Side-chain swaps in a minibinder against a bacterial acetyltransferase

The target is a bacterial protein of the acetyltransferase family: MWKLDIDQDTQLKLLELKDAEMLFALVDSCRPYLRQWLPWIDATQTVDNSRQFIEFGLQKFAANNGLEAGIWYKGQLAGVIGLHYIDRTNKKTSIGYWLAEPFQGYGLMTKACRALISYVFEQLQLNRVEIRVAVDNGKSRAIPERLGFVNEGVVREVEWLYDHFVDHIVYGMLAKEWA

The starting binder is: MSEAEKLYEELKNEVMELMSQGKPEKARQLVEDFKKAVANTDDEDIKEIVERLETLLIIFSFFYV

Predicted starting complex, target first:
Amino acid sequence: MWKLDIDQDTQLKLLELKDAEMLFALVDSCRPYLRQWLPWIDATQTVDNSRQFIEFGLQKFAANNGLEAGIWYKGQLAGVIGLHYIDRTNKKTSIGYWLAEPFQGYGLMTKACRALISYVFEQLQLNRVEIRVAVDNGKSRAIPERLGFVNEGVVREVEWLYDHFVDHIVYGMLAKEWA
Amino acid sequence: MSEAEKLYEELKNEVMELMSQGKPEKARQLVEDFKKAVANTDDEDIKEIVERLETLLIIFSFFYV
């Protein structure tokens, strides 16, 4: 099964159907925190909803169109990171991620993003990685900024978040910029 | 499997394929077209398919944190 070893405590592993109960429990355990920026929290009402998400990720992976991986810290599922799609014509992808509240403060998402971006450029041989973040989501914005992504501008009112529209910043990284 | 379950599985797979190809607007249109086609149904299984597909569109769009 696909995985990336980051360090002794941290790895990325492709989400499997057997992870559905643990994934749902993680989401359910911190709904107010996750709901702040994630539009799908209210729609995730049962383990089957999380299983369907994992099935979607596995279908993308099998078709070479993306992947969804768990972030594992000291044997515990801490969050999710993935490739939303792989555009092979234009040699680009987009990374999405979230981390459960108890796992904040350990540098996990920066490590996870660095590992996945390196995989994208070195193994998949793509040219461009995008990260889109709500303008006011400072924690999520800090990740691409820390990794040296270029702020390429604002896409206005691009996402409906429960009861209001939010703007996104598009961050881009090119293969030739990645060290 | 019932006819309703077969229909849901087929539509789910089409939605998943479109979403995985980076075509979310086409996936949304597919679901909208189905909703319009069955707007006057009394069949509770068909109404449930609509709700399940709408949930999938939301769940598959979560990638921005």

All structures and binding effects described here are computed, and none is measured.

The first design carries Phe60Tyr + Ser61Trp. In the binder's third helix, Phe60 rests against target Phe56, while Ser61 has no lasting partner. This binder is predicted to bind more weakly than the start, which remains the reference, the best design so far. No reliable bound structure emerges, so contacts cannot explain the loss.

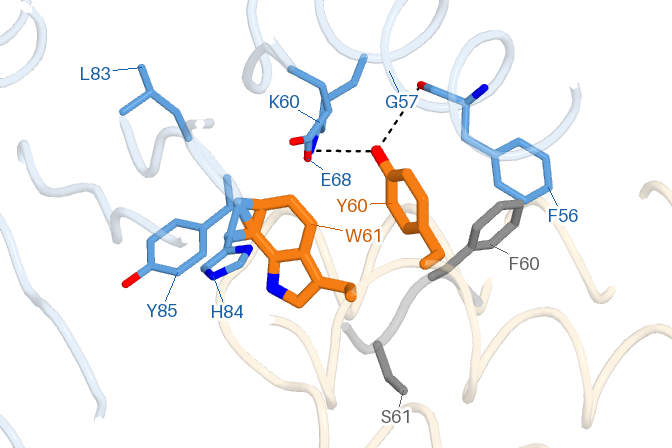
Phe60Tyr + Ser61Trp near target Phe56, His84 and Tyr85, with old side chains gray, new ones orange and target residues blue. Dashes in these pictures mark polar contacts in a single prediction; the text goes by what most predictions agree on, which may be fewer bonds.

Met16Ile + Ser20Val alters the first helix, where Met16 touches target Glu55, Phe56 and Gln59, and Ser20 touches target Lys60. With these swaps, the modelled binder grips better and becomes the reference. Ile16 keeps the same partners, while Val20 adds target Phe56 and Gln59 and a backbone hydrogen bond to target Asn65. Compact, branched hydrocarbons plausibly fit well around the target's ring and the carbon stems of its polar neighbors.

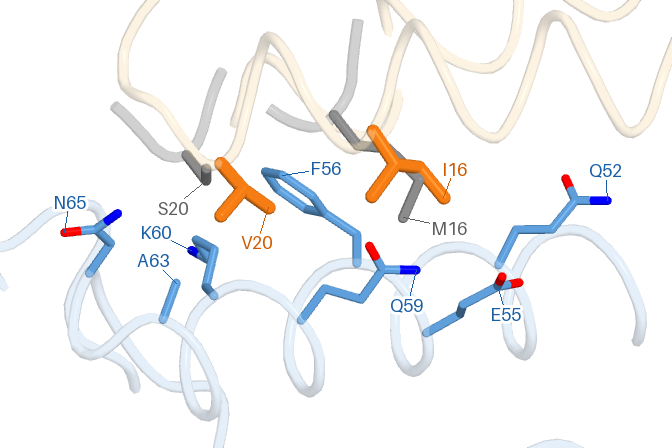
Met16Ile + Ser20Val beside target Glu55, Phe56, Gln59, Lys60 and Asn65.

The next change is Ile16Phe + Phe63Tyr + Tyr64Gln. Ile16 lies on target Glu55, Phe56 and Gln59. In the binder's tail, Phe63 meets target Pro39 and Glu159, and Tyr64 hydrogen-bonds to target Glu68 while touching His84, Gly96, Tyr97 and Trp98. The predicted outcome is a steep decline. Phe16 retains its partners, but Tyr63 only grazes target His84 and Gln64 holds nothing steadily. The lost tail packing may account for much of the damage.

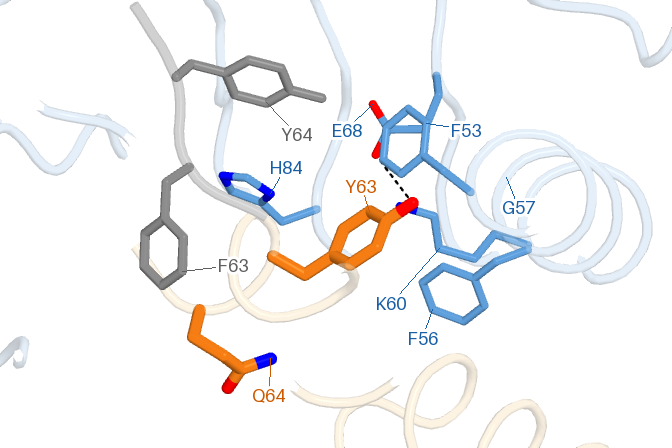
Phe63Tyr + Tyr64Gln near target Phe53, Glu68 and His84, with the old binder laid onto the new pose.

In Lys12Arg + Ile16Gln + Phe60Gln, all three old residues face one target helix: Lys12 touches its Gln52 and forms a salt bridge with its Glu55, while Ile16 and Phe60 share its Phe56. The computed result is a large loss of binding. Arg12 disengages and Gln16 makes only faint contact, although Gln60 still reaches target Phe56. Polar amides are probably poor replacements for hydrocarbon around that ring.

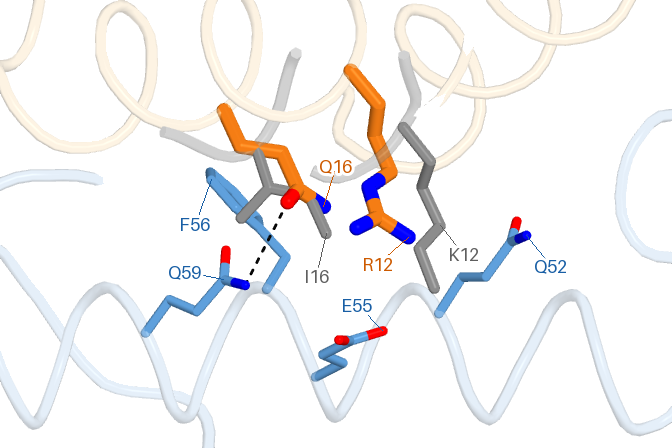
Lys12Arg + Ile16Gln opposite target Gln52, Glu55, Phe56 and Gln59.

Phe60Leu + Phe62Tyr + Val65Gln replaces residues that touch, respectively, target Gln52 and Phe56, target His84, and target Leu38, Trp98 and Ser140. Checked in silico, it looks like an upgrade, and all three swaps enter the reference. Leu60 lies against target Phe53 and Phe56, Tyr62 settles on target Pro39 and Trp40, and Gln65 brushes target Arg132 and Glu159. Leucine may suit the two phenylalanines better than another ring does, though its share of the gain is not isolated.

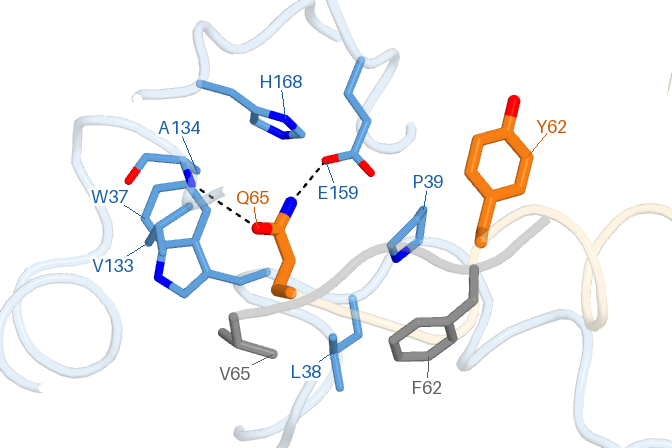
Phe62Tyr + Val65Gln among target Trp37, Leu38, Pro39 and Glu159.

Asn13His + Leu60Tyr + Phe63Leu follows. Asn13 skims target Glu55, Leu60 touches target Phe53 and Phe56, and Phe63 now also rests on that Phe53. Relative to the reference, this design is expected to bind far worse. Leu63 keeps its partner, but His13 has none, and Tyr60 trades target Phe53 for packing and a hydrogen bond to the backbone of target Gln52. Binder Tyr8 and Lys12 stop packing on that glutamine, suggesting that the larger tyrosine disturbs the seating of the first helix.

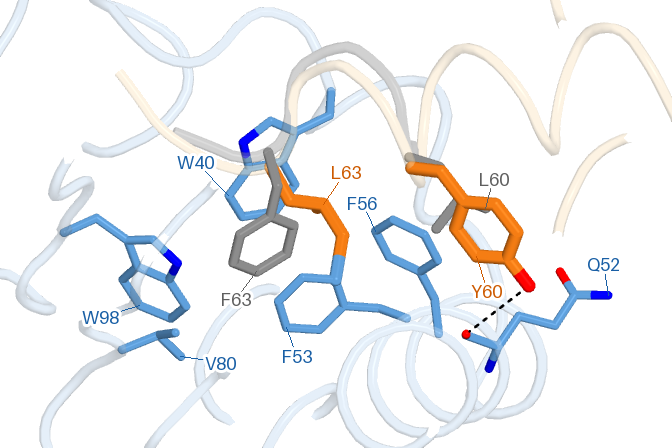
Leu60Tyr + Phe63Leu beside target Trp40, Gln52, Phe53 and Phe56.

Val20His + Tyr64Lys is evaluated next. Val20 sits against target Phe56, Gln59 and Lys60, whereas Tyr64 by now only grazes target Lys60 and His84. This binder is predicted to bind much more weakly than the reference. Its placement is too uncertain to read contacts from, so crowding by histidine or repulsion between lysines remains conjecture.

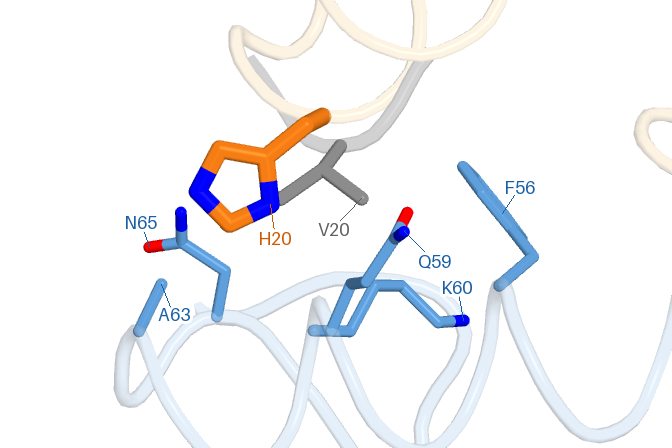
Val20His near target Phe56, Gln59, Lys60, Ala63 and Asn65.

Ile59Arg + Tyr64Phe changes the same lightly engaged tyrosine and an isoleucine lying on target Ala43, Asn49 and Phe53. With this pair, the modelled grip is far worse. Arg59 loses target Phe53 and hydrogen-bonds to target Gln52, which loses its contacts with binder Tyr8 and Lys12. Phe64 gains packing on target His84, Tyr97 and Trp98. A likely reading is that arginine competes for the glutamine, and new tail contacts cannot repay the cost.

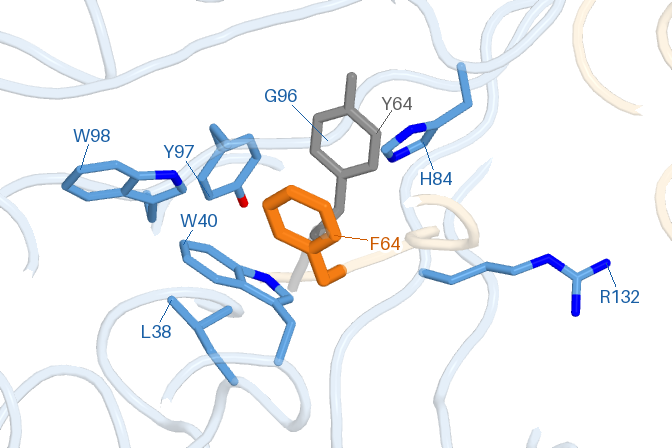
Tyr64Phe among target His84, Gly96, Tyr97 and Trp98.

Another change is Tyr62Met + Phe63Trp, where Tyr62 covers target Pro39 and Trp40 and Phe63 touches target Phe53. Predicted binding is about unchanged, and the reference stays. Met62 meets target Trp40 and His84, Trp63 meets target Phe56, His84 and Tyr85, and binder Leu60 loses target Phe53. This aromatic region seems to accept more than one arrangement of large, mostly nonpolar groups.

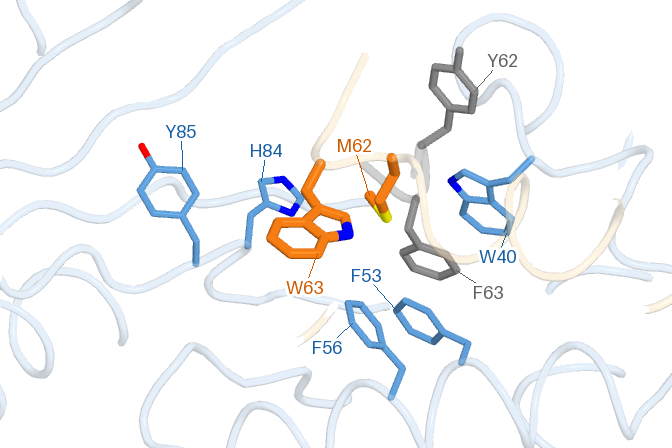
Tyr62Met + Phe63Trp near target Trp40, Phe56, His84 and Tyr85, with the old binder overlaid on the new pose.

Met19Thr + Val20Gln replaces two residues that lean on target Phe56, with Val20 also reaching target Gln59, Lys60 and Asn65. The outcome is a large computed loss of binding. No dependable pose is available to explain it, though both swaps put polar groups where nonpolar ones covered the ring.

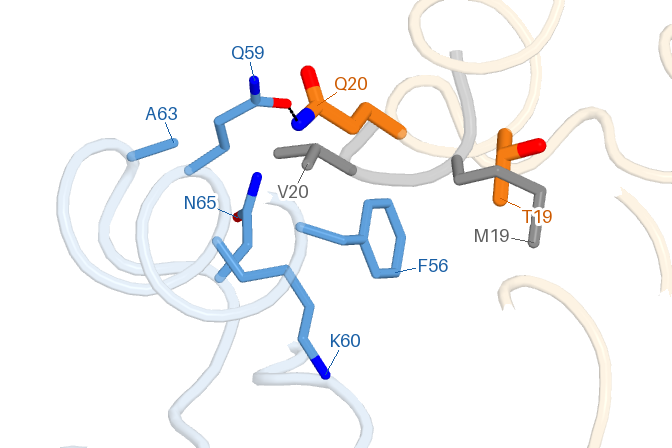
Met19Thr + Val20Gln beside target Phe56, Gln59 and Lys60.

In Met19Phe + Leu60Met + Tyr64Gln, the outgoing Met19 and Leu60 share target Phe56, Leu60 also touches target Phe53, and Tyr64 skims target Lys60 and His84. In silico, this looks like a severe downgrade. Phe19 hardly reaches target Phe56, Met60 keeps that ring but loses target Phe53, and Gln64 has no stable partner. Binder Glu9 also comes close to the like-charged target Glu55. Shape apparently matters here as well as hydrophobicity.

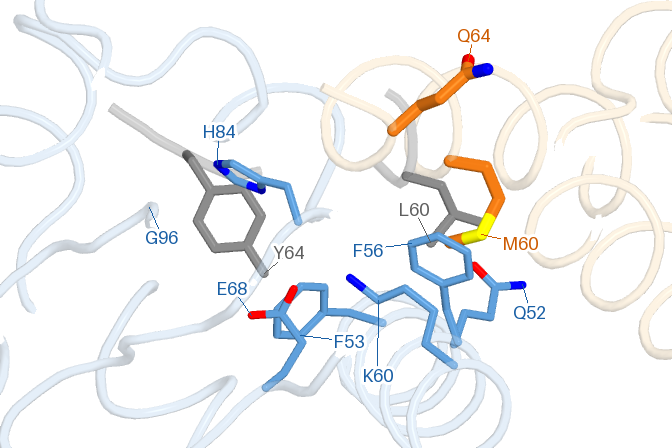
Leu60Met + Tyr64Gln near target Phe53, Phe56, Lys60 and His84.

Lys26Glu + Tyr64Met pairs a second-helix position that has no steady target contact with the tyrosine that brushes target Lys60 and His84. Relative to the reference, it is predicted to bind better, and both swaps are carried forward. Glu26 also has no partner, and Met64 only grazes target Phe56, His84 and Tyr85, so their own contacts do not explain the gain. The tail may settle better: Tyr62 gains target Glu159, while Phe63 and Gln65 form backbone hydrogen bonds to target Lys60 and Ser94, respectively.

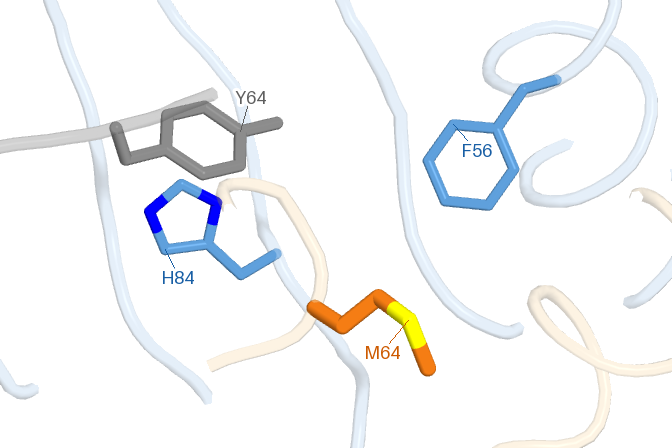
Tyr64Met beside target Phe56 and His84, with the old binder laid onto the new pose.

Lys12Arg + Met64Ala alters that loosely held methionine and the lysine that touches target Gln52 and pairs with target Glu55. This binder is computed to bind more weakly than the reference. Arg12 keeps the salt bridge but not the glutamine contact, and Ala64 skims target His84 and Arg132. Binder Tyr8 and Ile16 also lose packing, which suggests that preserving charge is not enough to seat the first helix.

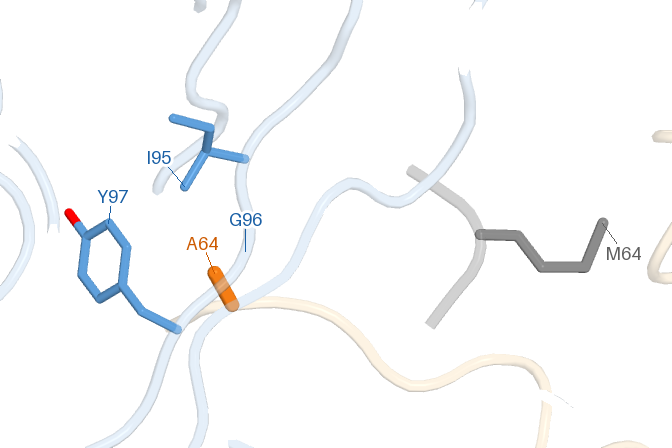
Met64Ala near target Ile95, Gly96 and Tyr97, with the old binder overlaid on the new pose.

Arg52His + Phe63Arg comes next. Binder Arg52 lightly touches target Asp48 and Gln52, and Phe63 rests on target Trp40 and Phe53. With these swaps, the predicted grip is much worse. His52 has no lasting contact, Arg63 forms a salt bridge with target Glu159, and the binder shifts position. The ion pair seems a poor exchange for aromatic packing.

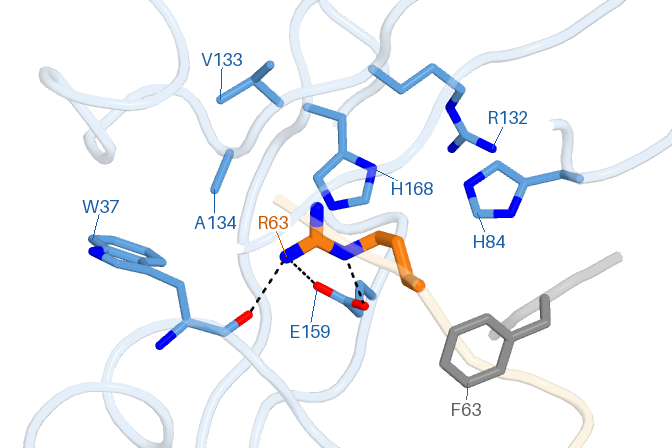
Phe63Arg near target His84, Arg132 and Glu159, with the old binder laid onto the new pose.

A further change is Ile16His + Met64Glu. Ile16 lies across target Glu55, Phe56 and Gln59, and Met64 brushes target Phe56, His84 and Tyr85. The modelled outcome is a decline. His16 keeps those partners and adds a hydrogen bond to target Gln59, but Glu64 disengages, and binder Tyr8, Lys12 and Val20 each lose some packing. The new bond may come at the expense of fit along the helix.

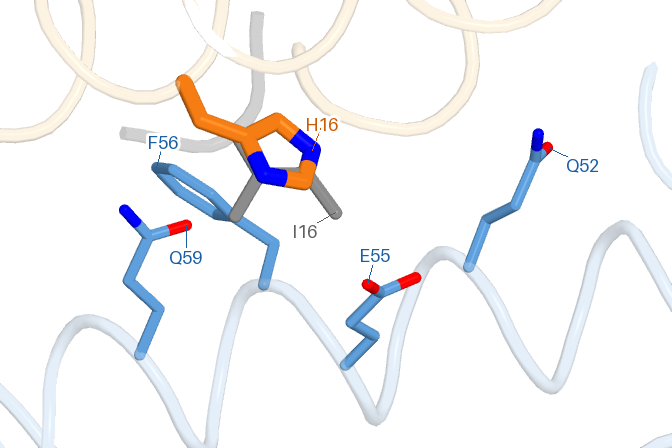
Ile16His opposite target Gln52, Glu55, Phe56 and Gln59.

Tyr8His + Lys12Asn replaces two residues that press on target Gln52, with Tyr8 hydrogen-bonding to it and Lys12 also pairing with target Glu55. The outcome is a large predicted loss of binding. His8 scarcely reaches the glutamine, and Asn12 hydrogen-bonds to it but cannot form the salt bridge. The shorter side chains probably lack the reach, and asparagine the charge, that this patch rewards.

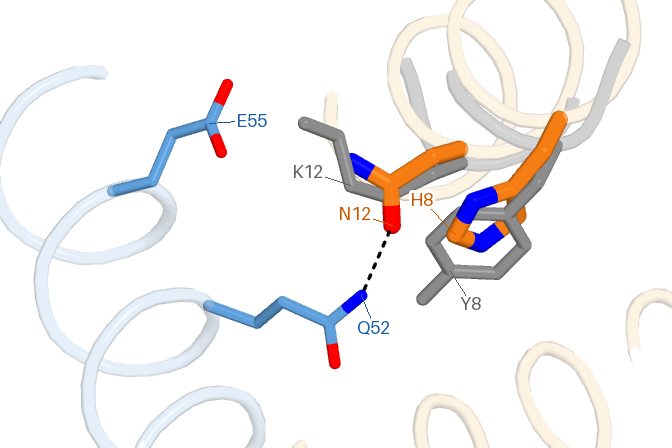
Tyr8His + Lys12Asn beside target Gln52 and Glu55.

The best design overall carries Met16Ile + Ser20Val + Lys26Glu + Phe60Leu + Phe62Tyr + Tyr64Met + Val65Gln. It is predicted to bind far better than the start, with a confidently modelled interface. Its sequence is: MSEAEKLYEELKNEVIELMVQGKPEEARQLVEDFKKAVANTDDEDIKEIVERLETLLIILSYFMQ

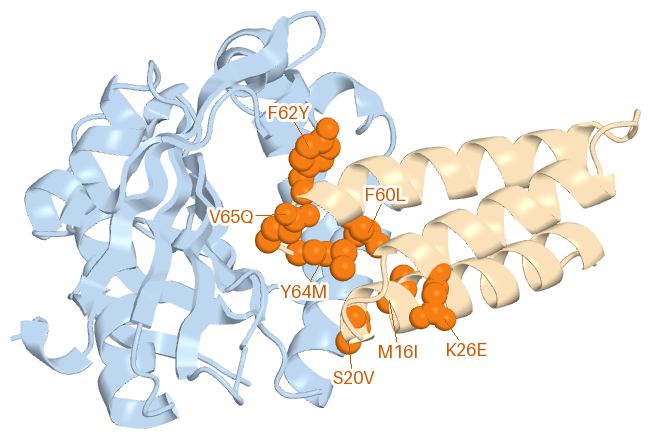
The whole final complex, with the target pale blue, the binder pale orange and side chains that differ from the start as orange spheres.

The predictions favor a well-fitted nonpolar surface around target Phe53 and Phe56: compact, branched side chains at binder positions 16 and 20, methionine at 19 and leucine at 60. Beside it, binder Tyr8 supplies a hydrogen bond to target Gln52 and Lys12 a salt bridge to target Glu55, while binder Thr55 and Ile59 cover target Ala43. Near target Trp40, the favored choices are a large, mostly nonpolar residue at binder position 62 and phenylalanine at 63, with tryptophan tolerated there alongside Met62. Binder position 64 need not make close contact.

The predictions disfavor polar or aromatic replacements at binder positions 16, 19 and 20, tyrosine, glutamine or methionine at 60, arginine at 12, 59 or 63, and shorter residues at 8 and 12. Because every swap comes with others, these preferences are inferences from combinations. Across them, a new hydrogen bond or salt bridge from a swapped side chain repeatedly fails to make up for the packing lost around it.